# Tuning a minibinder against a Pseudomonas DUF3077 domain-containing protein

The binder covers a mostly helical surface of its target, a DUF3077 domain-containing protein from Pseudomonas. Leucines, isoleucines and alanines make up much of this patch, alongside tryptophans and some polar residues. The binder has 84 residues and makes most of its contacts through its first two helices.

Target sequence: MAGPNWGELLLSIEDFPSALGKQPLSAEQVERLKSIANASSSYSGILNSGISAIGWSIAASADNEDFGIDANEVRNLGWLMQALGKLSQHLSDLHGEAEYRLQHCPRAESPAE

Starting binder: SREEQAVSAAKAAMKIIKAFRNGGIDPDAIEILKTILILVLTIVYGLSPDEIEDLVDAVAESDDPDIDPDDLDRFKELAREAES

Backbone model:
């Protein structure tokens, strides 16, 4: 299964041209921004589906008398949910920044000459 | 500490992954959840591949019956793929 390049999600925002400066994007930078936007959008959808499934599993488990409410397990799940929220924010920020630059930064790949 | 929080999040995710597998969830969806955990470890917690291997070893030492050792090996593989 060929998925979006999730390695692009590890890139620092510092690698992007400043939107305030409106500096031209090279062809390589356009390709990278498109890849980042695609990956962040794809994994945001997957993350949302995963969060929904996790929520359903927790609710179903809570109806089971054998479901243990262990303080350590609740703590572990709490930290996971917090981390998933932070990951979701990161994906949203990456997607928004990449799309904004694709829409508003000029292109260098077609010089005036 | 950040490292303790990362271990806690990883244990929760691995427990959920095992529960999903036992419930017959699509193996492709399970692999995607493993990838999401790697993203959490690298992006949210800032762990390097070496630190992820140390985390996997720490989780393995807990001997939690809800954590599948094969999943731990898979996370090491995914961490190396992220490096390249």
């Amino acid at each position: 299964m060929a998925g979006p390049n999730w390695g692009e999600l590890l890139l620092s925002i510092e690698d992007f041209p400043s939107a305030l400066g409106k500096q031209p994007l090279s062809a390589e930078q356009v390709e990278r921004l498109k890849s980042i936007a695609n990956a962040s959008s794809s994994y945001s959808g997957i993350l949302n589906s995963g969060i929904s499934a996790i929520g359903w599993s927790i609710a179903a488990s809570a109806d089971n008398e054998d479901f243990g409410i262990d303080a350590n397990e609740v703590r572990n799940l709490g930290w996971l949910m917090q981390a998933l929220g932070k990951l979701s924010q990161h994906l949203s920020d990456l997607h928004g920044e990449a799309e904004y630059r694709l829409q508003h930064c000029p292109r260098a790949e077609s010089p005036a000459e | 500490s950040r490292e303790e929080q990362a271990v806690s999040a990883a244990k929760a995710a691995m427990k959920i992954i095992k529960a999903f597998r036992n419930g017959g969830i699509d193996p492709d969806a399970i692999e995607i959840l493993k990838t999401i955990l790697i993203l959490v470890l690298t992006i949210v917690y800032g762990l390097s591949p070496d630190e992820i291997e140390d985390l996997v070893d720490a989780v393995a030492e807990s001997d939690d019956p809800d954590i599948d050792p094969d999943d731990l090996d898979r996370f090491k593989e995914l961490a190396r793929e992220a490096e390249s």

All structures and changes in binding described here are computed, and none has been checked by experiment.

## Design 1: A13M and I32D

Predicted affinity increases over the starting binder with A13M and I32D. In helix 1, A13 meets only target L80, whereas methionine also reaches I54, plausibly filling hydrophobic space. In helix 2, position 32 stays against target I46 despite its new charge, and elsewhere binder F20 gains target W56. Neither mutation is tested alone, and both enter the running best.

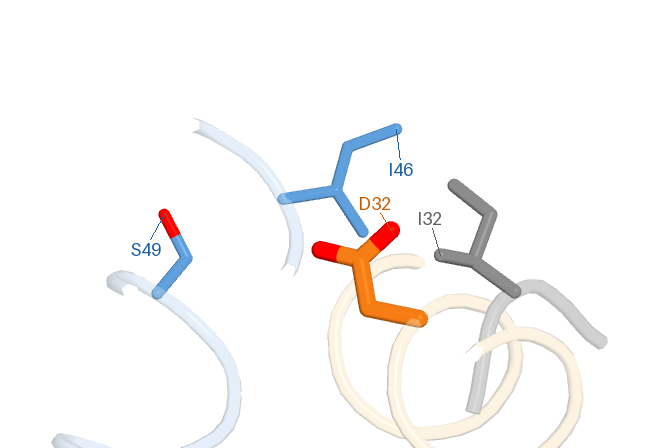
I32D beside target I46 and S49, with the old side chain gray, the new one orange and target residues blue. Here and below, any dashes link polar atoms that lie close in one sampled model; the text counts only contacts that most of the models share.

## Design 2: A12L, T42I and Y45F

With A12L, T42I and Y45F, predicted affinity is lower, so the running best stands. Binder L12 keeps alanine's partners, target N76, L77 and L80, while I42 leans more fully on target L10 and F45 stays on target A83. However, binder S8 loses target W79 and binder V40 loses A83, suggesting that the helices sit less snugly.

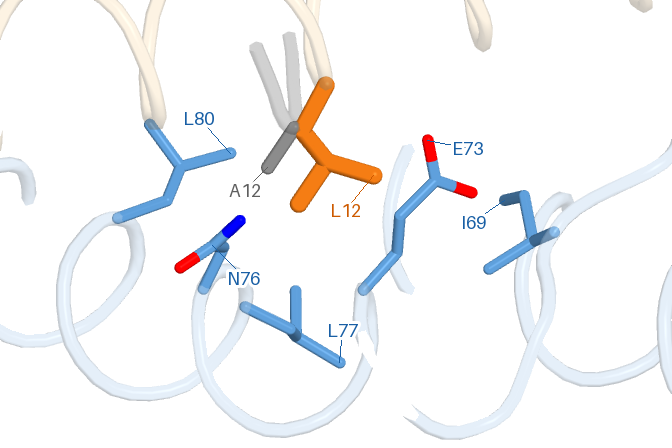
A12L among target I69, E73, N76, L77 and L80.

## Design 3: Q5R

Q5R leaves predicted affinity about the same and is not kept. Glutamine and arginine both lie against target W79 from the start of helix 1, probably because either can offer methylene groups to the ring.

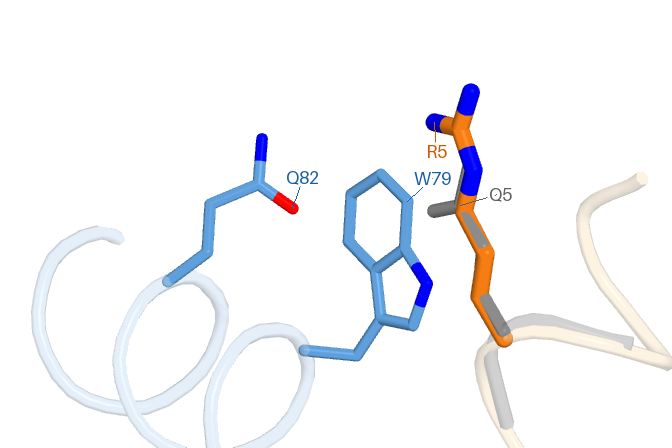
Q5R near target W79 and Q82.

## Design 4: A9M, I36L and L39N

Combining A9M, I36L and L39N makes predicted affinity far lower, and all are discarded. In the running best, A9 touches target L80, I36 meets target I46 and L47, and L39 nestles among target W6, L9, Y43 and L87. The mutant cannot be placed reliably, so its contacts are unknown. Crowding at position 9 or a polar amide in the hydrophobic site at 39 could be responsible.

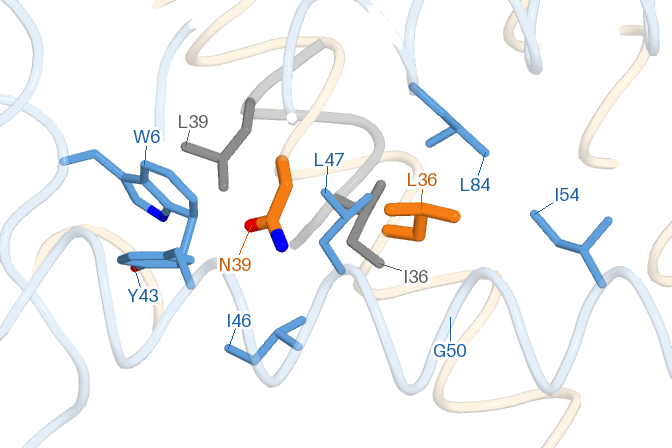
I36L and L39N with target residues including W6, Y43, I46 and L47.

## Design 5: I25Q

Predicted affinity is higher with I25Q, which joins the running best. Isoleucine in this binder loop has no consistent partner, but glutamine rests against target W56. A flexible polar side chain may suit a spot where it can cover the ring and stay hydrated. The gain comes even though binder F20 loses target S57.

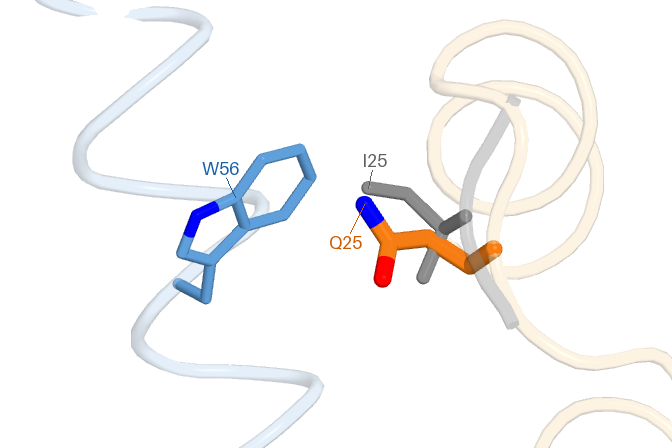
I25Q beside target W56.

## Design 6: Q5V

With Q5V, predicted affinity is essentially unchanged, so glutamine stays. Valine touches target W79 as glutamine does, which suggests that this contact needs neither a long side chain nor a polar one.

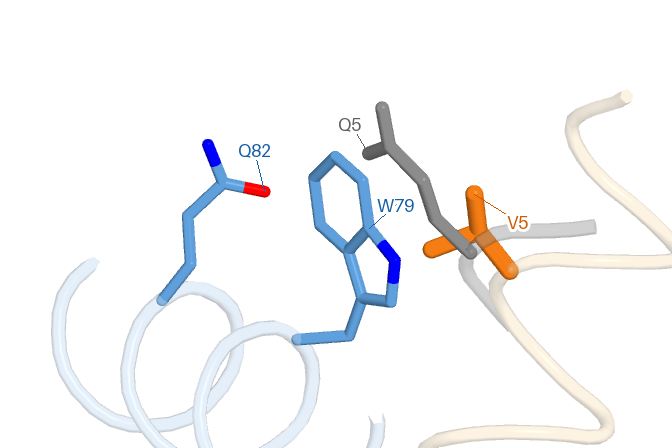
Q5V next to target W79 and Q82.

## Design 7: L33R, V40M and L78F

Predicted affinity decreases sharply with L33R, V40M and L78F, and none is retained. Binder L33 in helix 2 covers target G50, A53 and I54, while arginine keeps only G50 and brings a charge to a nonpolar patch, a likely cost. Binder M40 adds target L80 to valine's contact with A83 but may crowd the interface. In helix 4, F78 meets target W6 more fully than leucine does.

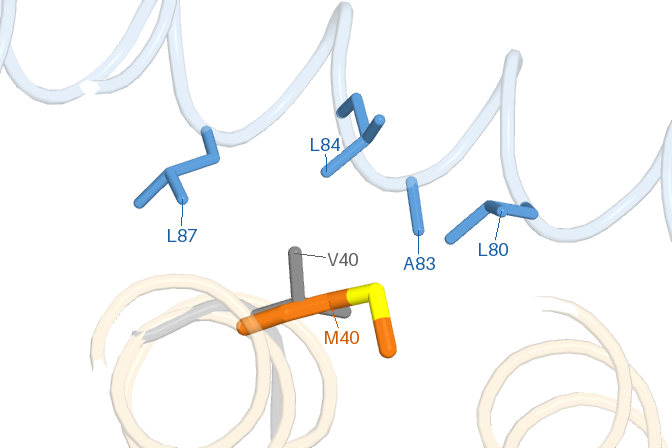
V40M facing target L80, A83, L84 and L87.

## Design 8: A12V and Y45F

The pair A12V and Y45F gives lower predicted affinity and is dropped. Position 12 still meets target N76 and L80, and position 45 still meets target A83, but binder S8 loses target W79, as in design 2. Both designs enlarge residue 12 and remove the tyrosine hydroxyl, so either change could be the cause.

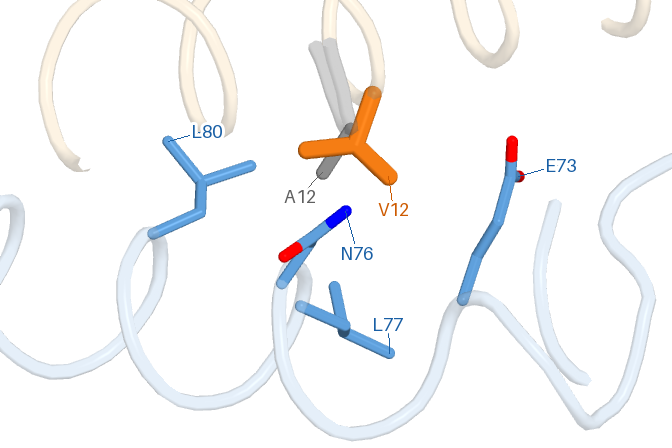
A12V with target E73, N76, L77 and L80.

## Design 9: M13N, K15R and V40S

After M13N, K15R and V40S, predicted affinity is far lower, and the running best is unchanged. Binder N13 loses target I54 and only grazes L80, and R15 fails to keep lysine's salt bridge to target E73. Binder S40 sits against target A83 and L87, nonpolar company for a hydroxyl. The binder also shifts, with its Q5 leaving target W79 and its S8 losing a hydrogen bond to target N76. Several losses probably add up.

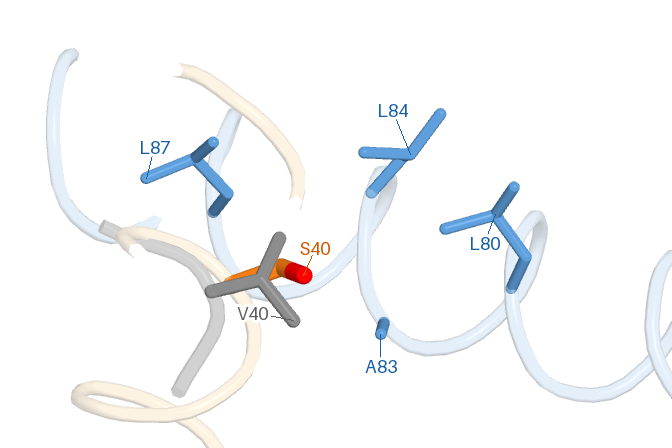
V40S opposite target L80, A83, L84 and L87.

## Design 10: Q5R

Q5R, now on a binder carrying Q25, again makes no appreciable difference to predicted affinity and is set aside. Contact with target W79 persists, and the added charge finds no salt bridge.

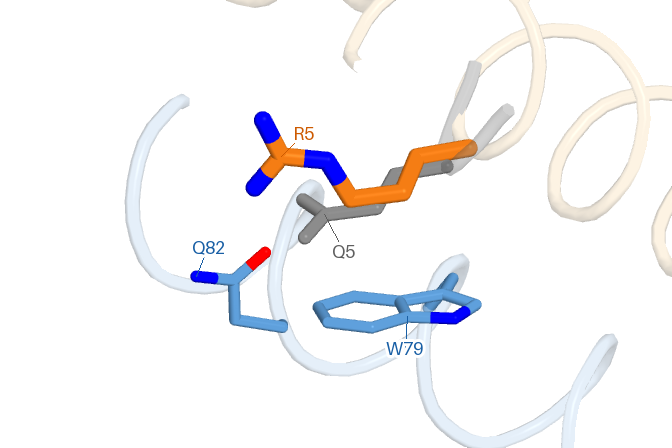
Q5R alongside target W79 and Q82.

## Design 11: K11Q, K15E and L33R

Predicted affinity decreases when K11Q, K15E and L33R are combined, so they are not adopted. Binder Q11 turns a marginal contact with target N76 into a hydrogen bond. Against that, reversing the charge at position 15 removes the salt bridge to target E73, and R33 merely skims target S49, G50 and A53, giving up I54. These losses appear to outweigh the new bond.

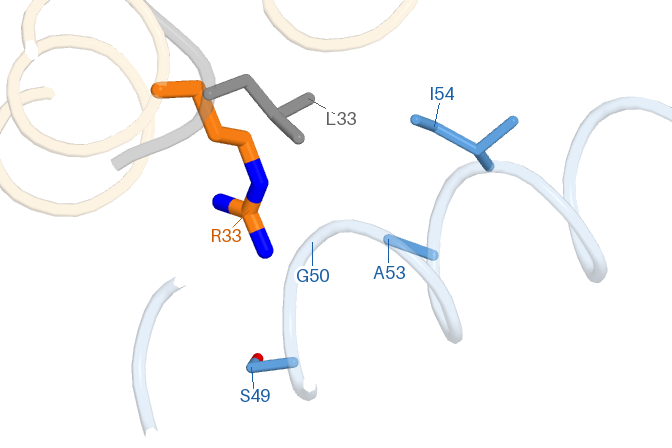
L33R near target S49, G50, A53 and I54.

## Design 12: L78F

On its own, L78F leaves predicted affinity about level and is not carried forward. Phenylalanine lies against target W6, which leucine only brushes, but binder A82 loses that same tryptophan, perhaps an even trade. This points to L33R, V40M or both as the trouble in design 7.

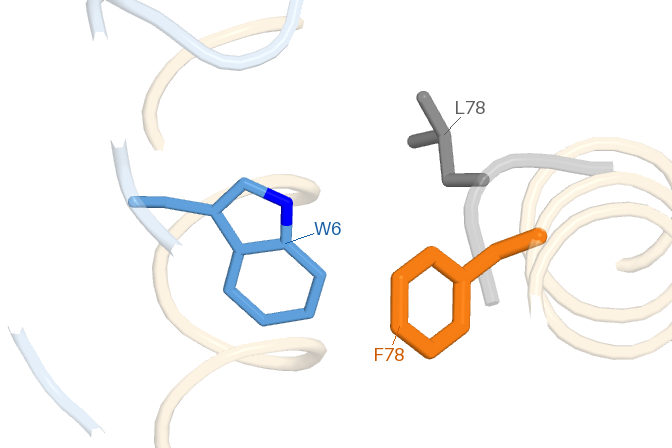
L78F beside target W6.

## Design 13: D32L, I36T and V44F

With D32L, I36T and V44F, all in helix 2, predicted affinity is much lower, and the set is rejected. Binder L32 extends from target I46 to S49 and G50. However, T36 scarcely reaches target I46 and L47, where isoleucine sits firmly, and F44 keeps target A83 and K86 but loses L87. Poorer hydrophobic packing at 36 and 44 is a reasonable explanation, though neither is isolated.

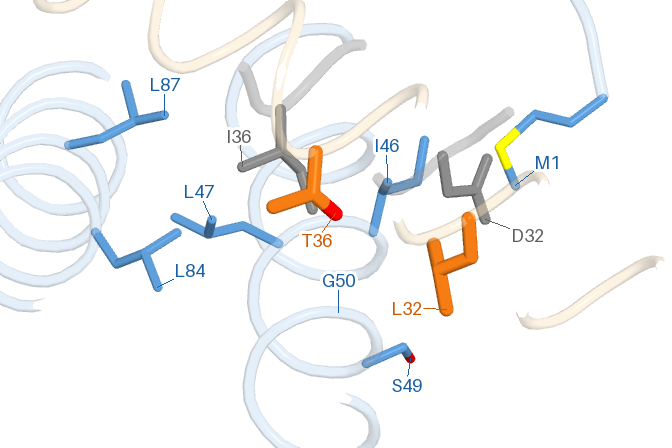
I36T and D32L with target residues including I46, L47, S49 and G50.

## Design 14: I36P and E83T

I36P together with E83T yields lower predicted affinity, and neither is kept. Proline still meets target I46 and L47, but it lacks the backbone NH that a helix uses for hydrogen bonding. It may distort helix 2, consistent with binder D32 losing I46. Binder position 83, in helix 4, has no lasting target contact in either form.

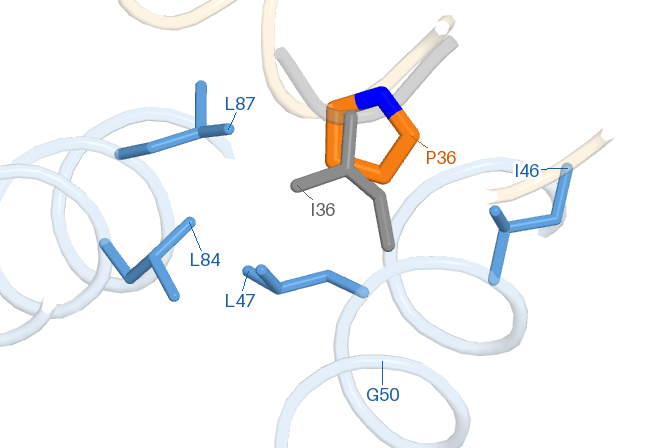
I36P among target I46, L47, G50, L84 and L87.

## Design 15: Q5R and L39E

Predicted affinity decreases with Q5R and L39E, leaving the running best in place. Position 5 stays on target W79, and Q5R alone is neutral, which implicates L39E. Glutamate keeps target Y43 and L87 and swaps W6 for L9. Its contacts look comparable to leucine's, but taking a carboxylate out of water into such hydrophobic surroundings is probably costly.

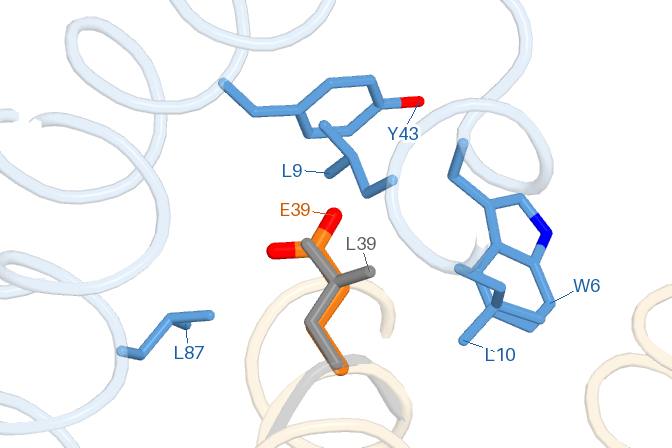
L39E surrounded by target W6, L9, L10, Y43 and L87.

## Design 16: A9S, F20A and P49E

With A9S, F20A and P49E, predicted affinity increases, and all three pass into the running best. Binder S9 keeps alanine's contact with target L80 and adds hydrogen bonding to the backbone of W79 and L80, with little extra bulk. F20A gives up target A53 and W56 and only grazes S57, yet binder K15 and A19 now reach target F67, and K15 also rests against target E73. Removing the ring may let helix 1 settle. Position 49, in helix 3, has no regular target partner before or after. Credit cannot be assigned to any one mutation.

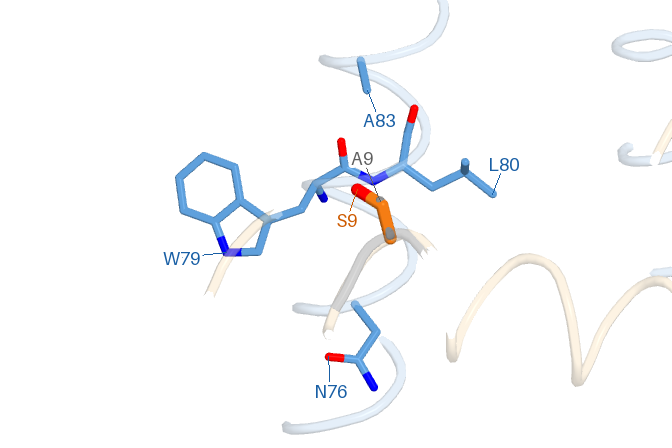
A9S near target N76, W79, L80 and A83.

## Design 17: L33Q, I43G and R74D

Predicted affinity is far lower with L33Q, I43G and R74D, so none is taken up. Binder Q33 loses target G50 and I54, retaining just a faint touch on A53. Binder I43 spans target L10, L87 and H90, whereas glycine hardly reaches L10 and tends to loosen a helix. Position 74 in helix 4 has no stable target contact either way, so lost packing along helix 2 is the likelier cause.

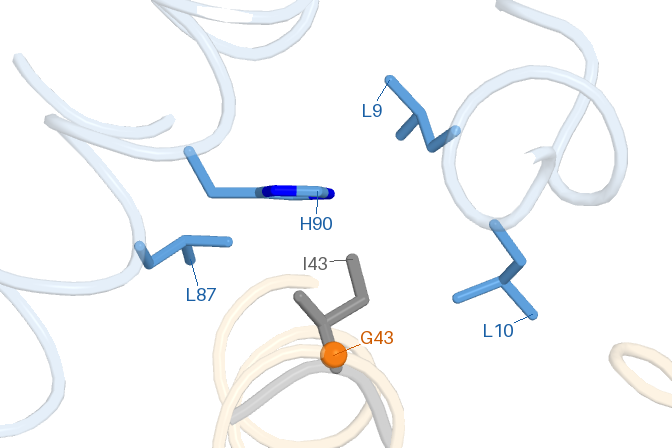
I43G facing target L9, L10, L87 and H90.

## Design 18: E3A and P27E

E3A and P27E leave predicted affinity roughly where it is and are not retained. Neither position, in helices 1 and 2 respectively, engages the target consistently before or after mutation.

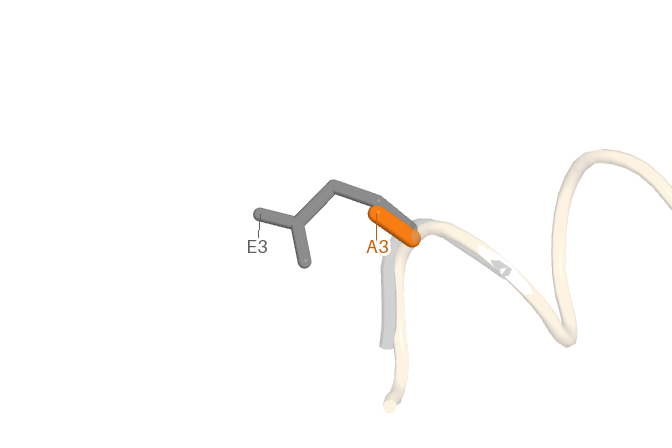
E3A, with no target residue close enough to be drawn.

## The overall best and what the predictions favor

Design 16 is the overall best, carrying A9S, A13M, F20A, I25Q, I32D and P49E. Its predicted affinity is far higher than the starting binder's, and its interface is modelled with confidence.

Final binder: SREEQAVSSAKAMMKIIKAARNGGQDPDAIEDLKTILILVLTIVYGLSEDEIEDLVDAVAESDDPDIDPDDLDRFKELAREAES

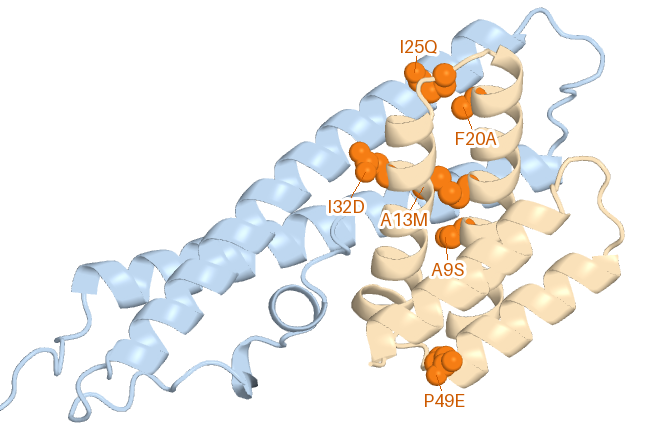
The final complex, with the target pale blue, the binder pale orange and side chains that differ from the start as orange spheres.

On helix 2, the predictions favor a stripe of aliphatic side chains. Binder L33 covers target G50 and I54, I36 meets target I46 and L47, and L39 reaches target W6 and L9. Binder L39, V40, I43 and V44 all converge on target L87. Designs that put charged, polar or helix-breaking residues in this stripe fare worse, as do those with bulkier residues at 40 or 44, although each carries other mutations too. Nearby position 32 accepts aspartate.

On helix 1, the favored pattern is small residues at 8, 9 and 12 facing target N76, W79 and L80, with the serines supplying hydrogen bonds. Methionine at 13 spans target I54 and L80, and lysine at 15 pairs with target E73. In the following loop, glutamine at 25 improves on isoleucine. Position 5 is tolerant, and position 20 need not be aromatic. The predictions argue against giving up the K15 salt bridge, enlarging residue 12 together with Y45F, or trading away the hydrophobic stripe for extra contacts elsewhere.